# Mutating a nanobody against the ACB domain of human ACBD4

Target, the ACB domain of acyl-CoA-binding domain-containing protein 4: CQKQFQAAVSVIQNLPKNGSYRPSYEEMLRFYSYYKQATMGPCLVPRPGFWDPIGRYKWDAWNSLGKMSREEAMSAYITEMKLVAQKVID

Starting binder, a 118-residue nanobody: EVQLVESGGGLVQPGGSLRLSCAASGFTVSDYDLSWVRQAPGKGLEWIGRINPKGFTSYNPSLQSLVTISRDNSKNTLYLQMNSLRAEDTATYYCARDDFFTDEYDYWGQGTTVTVSS

Structure prediction before any mutation:
């Protein structure tokens, strides 16, 4: 539900960036994409130009979710957070 | 606490070059996307470019030929090299830390002023 989504977002946004655990860049892109889809819906903005490779990676991740619904994106975010949390425990 | 402190601004002649510095504390510069943004007097904010943790840079296409962003991880410092400066480059220059997950800037420096005067 939306409460679980907001809690998961808070956990991810507050992960210590200089601690012993850092999500991979691929994991970060998945969190970014699900967040954008859940809060803004399907990607309707144009892909950044070739001069913006950072923006292109993020756009590609968001755009790849296609017509995924807000609710599906929230669930995917929560699921990804649980997978990352299990890695920290392990 | 997170701080960003810009320096290196000042008066420069047209055609000149200047390197601005952004000293970071409270976080490691190589862990974040960091941007340079400027504001000319009476104008809105203009994004200059950014550098990500892997060292990849992205630039505003209107400024791409004039600017270079670099980083010195041993000094925890971000740099903006500007060349061929013109009067329209007169502005206050800020560094800012990008929030990767929200596309928003979560911390800003105080700014350093560059004046390009004939």
């Amino acid at each position: 539900c939306q409460k679980q989504f907001q809690a998961a977002v808070s956990v991810i946004q507050n992960l210590p960036k200089n601690g012993s655990y850092r999500p991979s860049y691929e994991e970060m892109l998945r969190f970014y994409s699900y967040y954008k889809q859940a809060t803004m819906g399907p990607c309707l903005v144009p892909r950044p130009g070739f001069w913006d490779p950072i923006g292109r990676y993020k756009w590609d991740a968001w755009n790849s979710l296609g017509k995924m619904s807000r609710e599906e994106a929230m669930s995917a975010y929560i699921t990804e957070m649980k997978l990352v949390a299990q890695k920290v425990i392990d | 606490e997170v701080q960003l402190v810009e320096s290196g601004g000042g008066l420069v002649q047209p055609g000149g070059s200047l390197r601005l510095s952004c000293a970071a504390s409270g976080f490691t510069v190589s862990d974040y996307d960091l941007s340079w943004v400027r504001q000319a007097p009476g104008k809105g904010l203009e994004w200059i470019g950014r550098i990500n943790p892997k060292g990849f840079t992205s630039y505003n296409p209107s400024l791409q030929s004039l600017v270079t962003i670099s980083r010195d991880n041993s000094k925890n410092t971000l740099y903006l090299q500007m060349n061929s400066l013109r009067a329209e480059d007169t502005a206050t220059y800020y560094c800012a830390r990008d929030d990767f997950f929200t596309d928003e800037y979560d911390y800003w420096g105080q700014g350093t002023t560059v004046t390009v005067s004939s």

The target site combined helical residues, including Ile12, Tyr25, Met28, Phe31, Tyr32, Lys36, Ile54 and Lys58, with loop residues such as Lys17, Arg22, Trp51 and Asp52. Numbering is sequential along each chain and follows no antibody scheme.

All structures and mutation effects were computed, not measured. Each round mutated the template, the best design so far, beginning with a nanobody that had no reliable placement on the target.

## Round 1: Tyr32Arg/Ser58Tyr/Phe100Ile

These binder positions, one per CDR, had no assignable contacts. With the mutations, modelled binding dropped. The variant also lacked a reliable pose, so contacts offered no explanation.

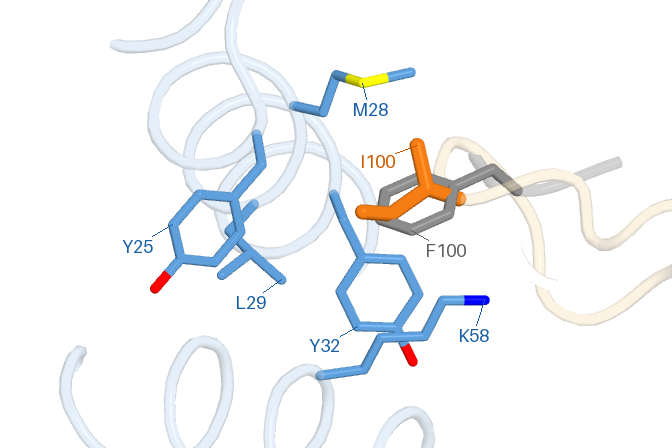
Phe100Ile, with the old side chain gray, the new one orange, and target Tyr25, Met28, Leu29, Tyr32 and Lys58 blue. These views use one predicted model apiece and draw its polar contacts as dashes; the text goes by what most predictions agree on, which may be fewer bonds.

## Round 2: Phe101Tyr

Binder Phe101 in CDR3, with no known partners, gained a hydroxyl. Predicted affinity held about steady. Placement remained uncertain, and the template stood.

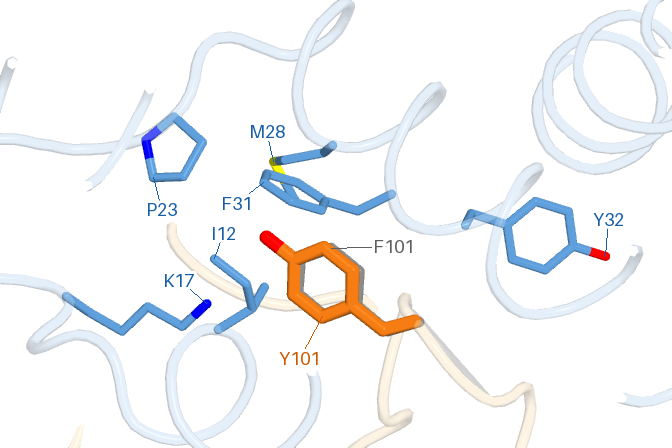
Phe101Tyr with target residues including Ile12, Met28 and Phe31.

## Round 3: Asn52Asp/Lys54Arg/Phe101Tyr

Phe101Tyr returned with two CDR2 mutations in the still unplaced binder. The combination improved predicted affinity and became the template.

A defined pose emerged. Binder Asp52 hydrogen-bonded to target Tyr25 and touched Ile54, binder Arg54 lay against target Tyr25 and Tyr57, and binder Tyr101 met target Ile12, Met28 and Phe31. Since Phe101Tyr alone had been neutral, one or both CDR2 changes were probably needed.

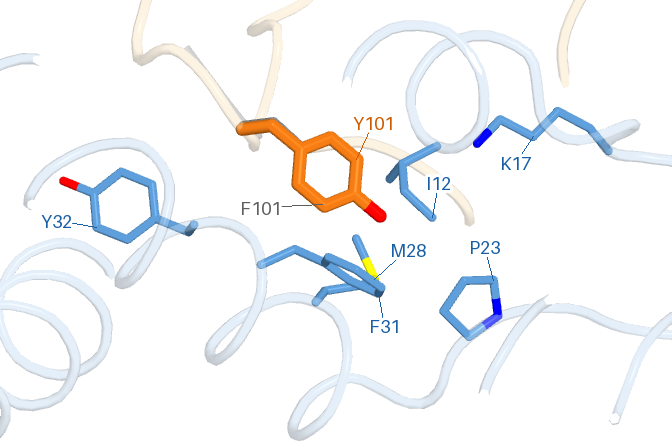
Phe101Tyr in the triple mutant, with target Ile12, Met28, Phe31 and neighbours.

## Round 4: Thr57Tyr

Binder Thr57 grazed target Pro53 and Ile54. The computed verdict on tyrosine was beneficial, and it was kept.

The ring only brushed those residues and target Trp51. The gain may have been indirect: binder Phe56 replaced Ser58 in packing against target Ile54, and binder Asp99 gained a hydrogen bond to target Gln13.

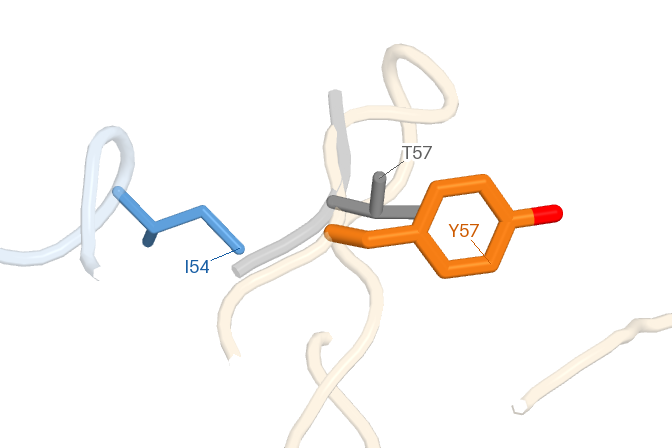
Thr57Tyr with target Ile54.

## Round 5: Phe56Asn

Binder Phe56 rested on target Ile54 and Tyr57. With asparagine, affinity was expected to stay roughly put, and the template was unchanged. Asn56 still met target Ile54, suggesting the aromatic ring was dispensable.

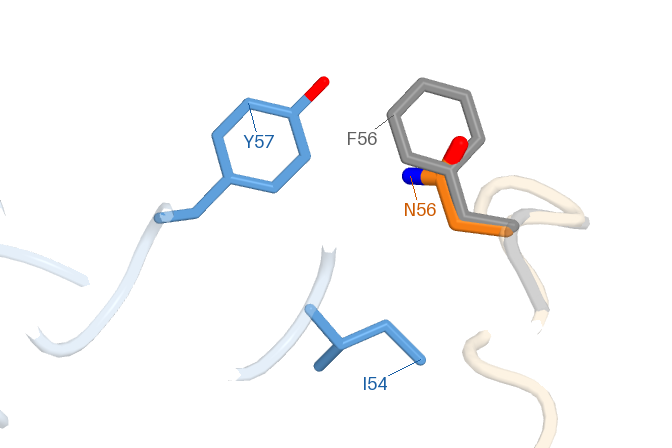
Phe56Asn with target Ile54 and Tyr57.

## Round 6: Asp52Val

Binder Asp52 sat against target Ile54. Swapping in valine left a weaker predicted binder, which was set aside.

Val52 hardly reached target Ile54, binder Arg50 and Phe56 lost their packing there, and binder Arg54 left target Tyr25. The branched, uncharged side chain may have disturbed CDR2.

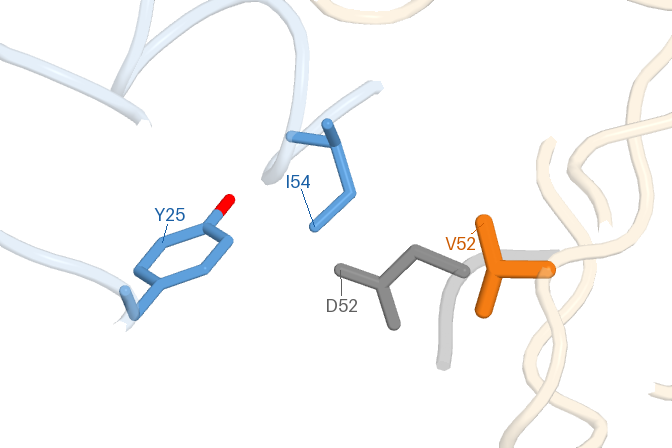
Asp52Val with target Tyr25 and Ile54.

## Round 7: Asp31Tyr/Tyr57Ile

Binder Asp31 in CDR1 touched target Lys17 and formed a salt bridge with Arg22, while binder Tyr57 skimmed target Trp51, Pro53 and Ile54. When both were mutated, modelled binding dropped.

Tyr31 contacted target Lys17, Asn18 and Arg22, with a backbone hydrogen bond to the last. Losing the salt bridge, or the two contacts gained elsewhere in round 4, may have outweighed this.

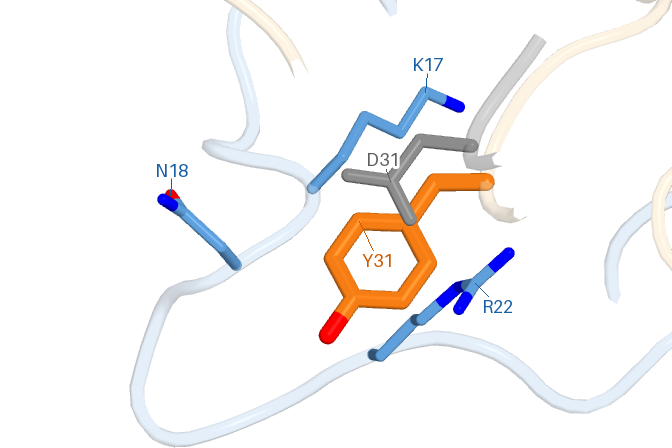
Asp31Tyr with target Lys17, Asn18 and Arg22.

## Round 8: Asp31Asn/Tyr57Thr/Tyr101Pro

Binder Asp31 paired with target Arg22, binder Tyr57 was peripheral, and binder Tyr101 covered target Ile12, Met28 and Phe31. With the mutations introduced, predicted affinity fell sharply.

No dependable pose remained. Proline removed an aromatic ring and may have distorted CDR3, but its share was not isolated.

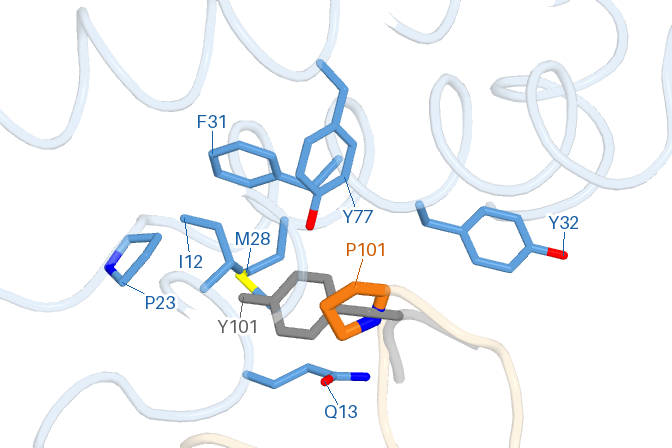
Tyr101Pro with target residues including Ile12, Met28 and Phe31.

## Round 9: Tyr59Val/Phe100Glu/Thr102Tyr

Binder Tyr59 bonded backbone to backbone with target Trp51. Binder Phe100 nestled among target Tyr25, Met28, Leu29, Tyr32 and Lys58, and binder Thr102 touched target Tyr35. The mutations greatly weakened predicted affinity.

Placement became uncertain. A carboxylate in a largely nonpolar patch was one plausible cause.

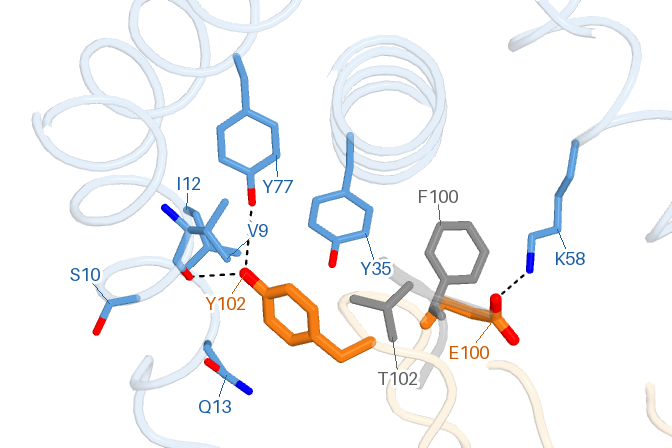
Phe100Glu/Thr102Tyr with target residues including Ile12, Tyr35 and Lys58.

## Round 10: Asp103Val

Binder Asp103 formed salt bridges with target Lys36 and Lys58 and a hydrogen bond with target Tyr32. The computed verdict on valine was strongly detrimental.

The pose became unreliable, probably because a hydrocarbon side chain could replace none of these polar interactions.

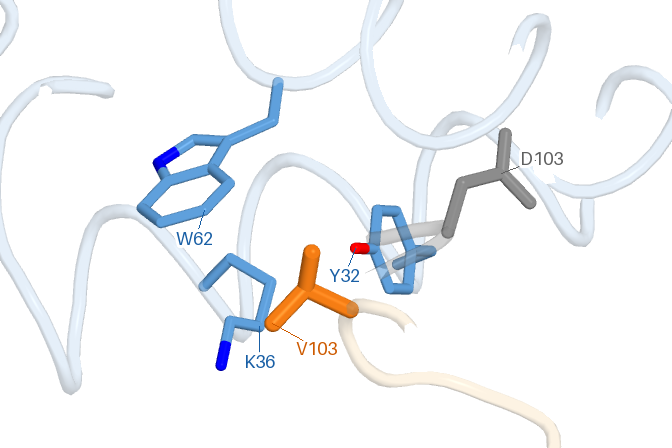
Asp103Val, the old binder overlaid on the new pose, with target Tyr32, Lys36 and Trp62.

## Round 11: Phe100Ile

Binder Phe100 contacted target Tyr25, Met28, Leu29, Tyr32 and Lys58, with a backbone hydrogen bond to that lysine. With isoleucine, affinity was expected to decrease.

Ile100 retained only target Tyr25 and Met28, suggesting it was too small for the patch. Binder Asp33 gained a salt bridge to target Lys58, but CDR1 lost its packing against target Lys17.

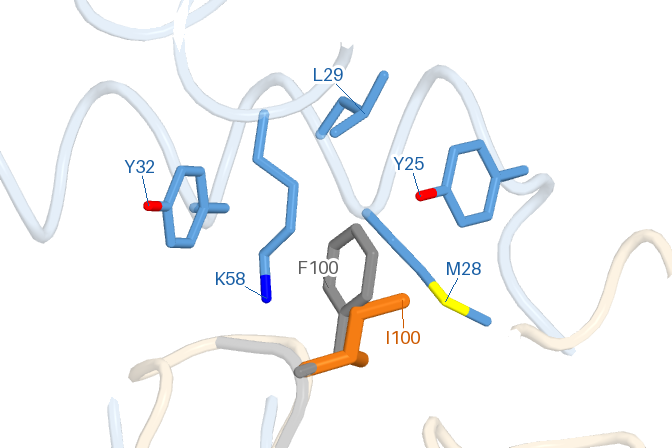
Phe100Ile with target Tyr25, Met28, Leu29, Tyr32 and Lys58.

## Round 12: Asp33Tyr

Binder Asp33 made only glancing contact with target Ile54. Swapping in tyrosine left a much weaker predicted binder.

The pose was no longer trustworthy. The old contact did not explain this, though added bulk or lost charge might have mattered.

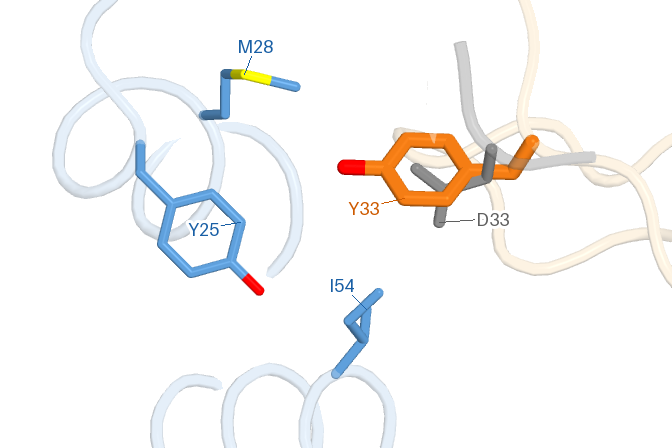
Asp33Tyr with target Tyr25, Met28 and Ile54.

## Round 13: Asp31Trp/Arg50Met/Phe100Lys

Binder Asp31 and Arg50 formed salt bridges with target Arg22 and Asp52 respectively, while binder Phe100 occupied the patch around target Met28. With the mutations, modelled binding dropped steeply.

No clear pose survived. Removing both charge pairs and putting lysine near target Lys58 could each have contributed.

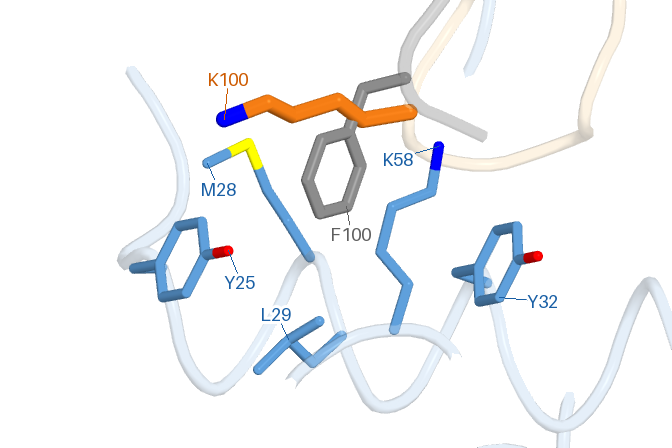
Phe100Lys with target Tyr25, Met28, Leu29, Tyr32 and Lys58.

## Round 14: Ser58Met

Binder Ser58 hydrogen-bonded to target Asp52 and the backbone of target Ile54. With methionine introduced, predicted affinity fell sharply.

The binder could not be placed reliably. Methionine lacked the hydroxyl and was probably too long for this polar niche.

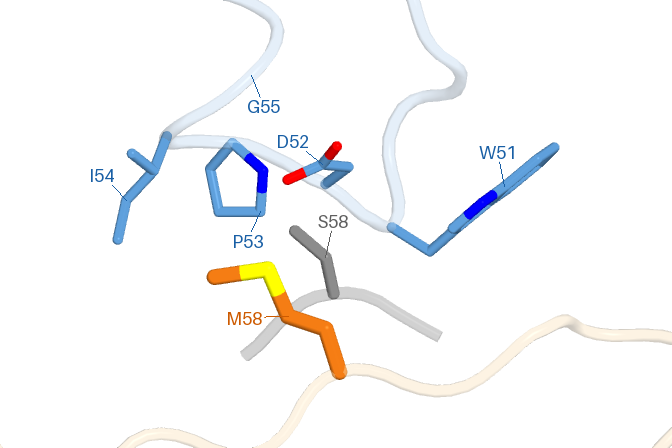
Ser58Met with target Trp51 through Gly55.

## Round 15: Asp31Trp/Ser58Leu/Asp103Phe

These binder residues made polar contacts with target Arg22, Asp52 and the Lys36 and Lys58 pair, respectively. The mutations greatly weakened predicted affinity.

Placement was again uncertain, consistent with the earlier hydrophobic substitutions at binder positions 58 and 103.

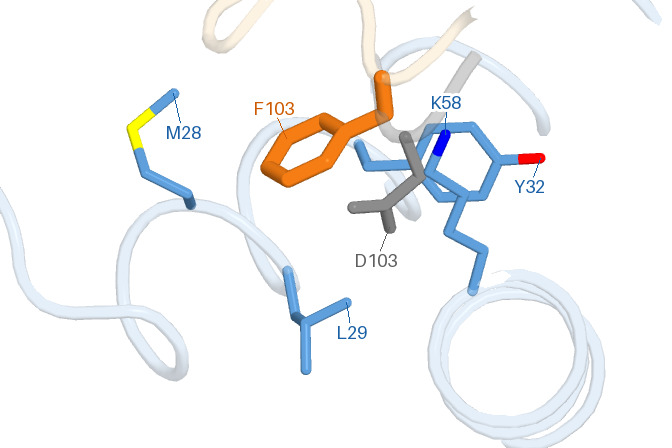
Asp103Phe, the old binder overlaid on the new pose, with target Met28, Leu29, Tyr32 and Lys58.

## Round 16: Phe56Ile/Tyr57Lys

In the template, still that of round 4, Phe56 lay on target Ile54 and Tyr57, and binder Tyr57 brushed target Trp51, Pro53 and Ile54. The computed verdict was beneficial, and both mutations were kept.

Ile56 fitted against target Pro53 and Ile54, while Lys57 stayed peripheral. Binder Gln64 replaced Pro61 against target Trp51. Aliphatic packing may have helped, but neither mutation was tested alone.

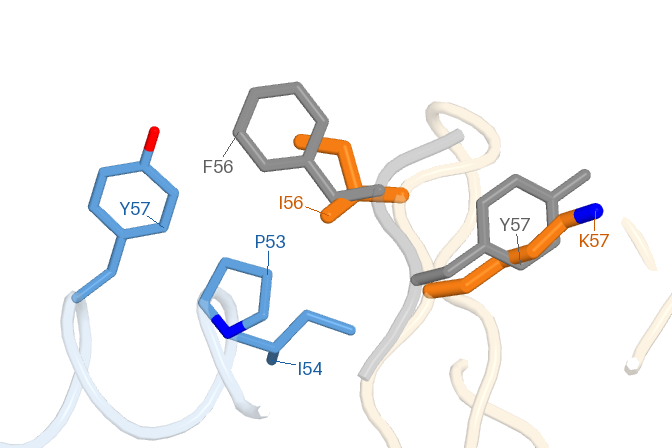
Phe56Ile/Tyr57Lys with target Pro53, Ile54 and Tyr57.

## Round 17: Asp99Asn

Binder Asp99 hydrogen-bonded to target Gln13. With asparagine, affinity was expected to increase, and the variant became the template.

Asn99 only grazed target Gln13 and Lys58, while binder Tyr101 gained packing against that glutamine. This exchange did not clearly explain the gain.

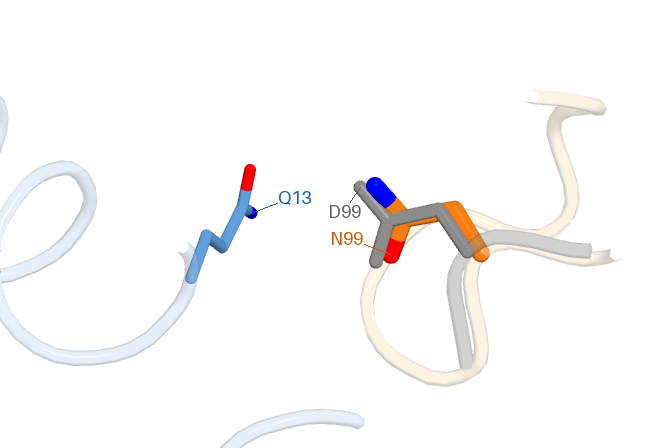
Asp99Asn with target Gln13.

## Round 18: Arg54Tyr

Binder Arg54 leaned on target Tyr25. Swapping in tyrosine left a far weaker predicted binder.

Yet Tyr54 touched target Arg22, Ser24, Tyr25 and Met28 and hydrogen-bonded to the Pro23 backbone. Despite other gains, binder Asp31 lost its salt bridge, and binder Tyr32 and Gln64 left target Lys17 and Trp51. The ring may have shifted the binder unfavourably.

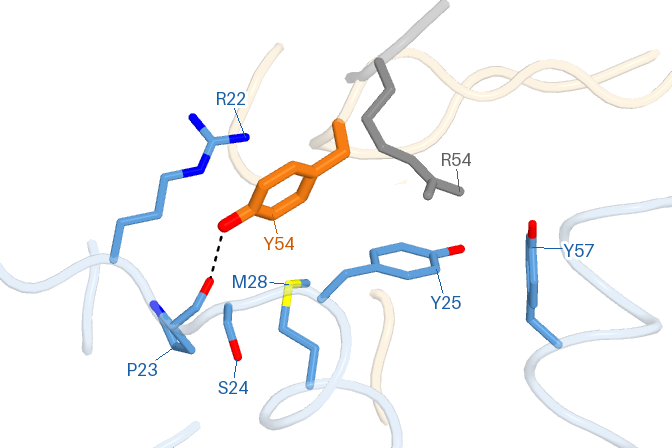
Arg54Tyr with target Arg22 through Tyr25, Met28 and Tyr57.

## Round 19: Arg54Tyr/Asp98Leu/Tyr101Phe

Binder Arg54 touched target Tyr25, binder Asp98 had no steady partner, and binder Tyr101 met target Ile12, Gln13, Met28 and Phe31. With the mutations, modelled binding dropped steeply.

Tyr54 repeated its round 18 contacts, Leu98 grazed target Lys58, and Phe101 lacked the contact with target Gln13. Binder Tyr59 lost its backbone bond to target Trp51. Arg54Tyr, damaging alone, could have accounted for the drop.

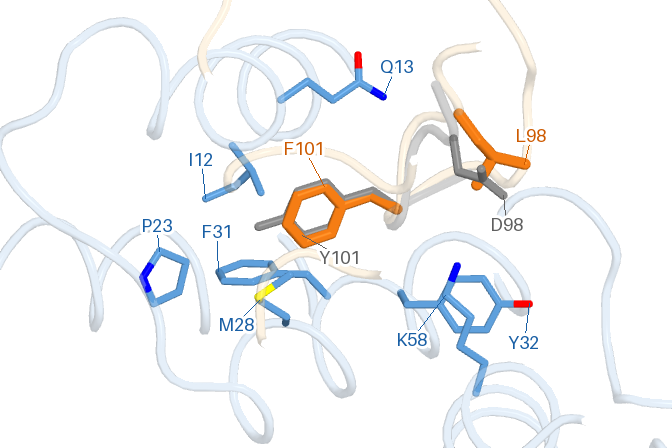
Asp98Leu/Tyr101Phe with target residues including Ile12, Met28, Phe31 and Lys58.

## The final design and the target's preferences

The round 17 template was best overall, with far better predicted binding than the start and a confidently modelled interface. It carried Asn52Asp/Lys54Arg/Phe56Ile/Thr57Lys/Asp99Asn/Phe101Tyr.

Final sequence: EVQLVESGGGLVQPGGSLRLSCAASGFTVSDYDLSWVRQAPGKGLEWIGRIDPRGIKSYNPSLQSLVTISRDNSKNTLYLQMNSLRAEDTATYYCARDNFYTDEYDYWGQGTTVTVSS

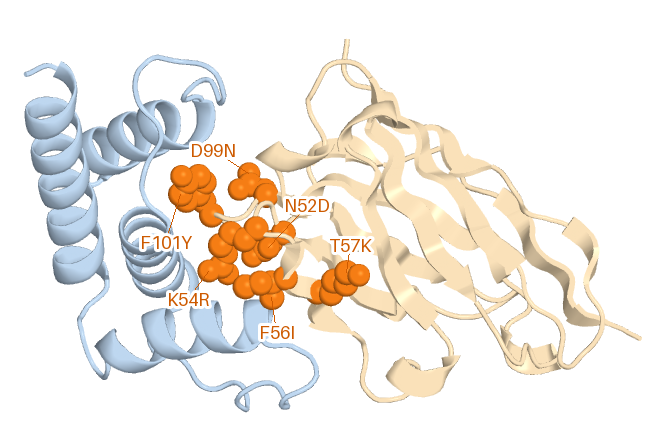
The final complex, target pale blue and binder pale orange, with side chains that differ from the start as orange spheres.

In CDR3, the predictions favoured an aromatic centre beside an acid: binder Phe100 against target Tyr25, Met28, Leu29 and Tyr32, binder Tyr101 against target Ile12 and Phe31, and binder Asp103 paired with target Lys36 and Lys58. Asparagine was preferred to aspartate at binder position 99.

In CDR2, they favoured small, polar Ser58, aspartate over valine at 52, and arginine over tyrosine at 54, while 56 and 57 tolerated more variety. The best design also kept salt bridges from binder Asp31 and Arg50 to target Arg22 and Asp52, though neither residue was mutated alone.

The predictions argued against shrinking binder Phe100, putting hydrophobic side chains at 52, 58 or 103, and placing tyrosine at 33 or 54, even where it added contacts.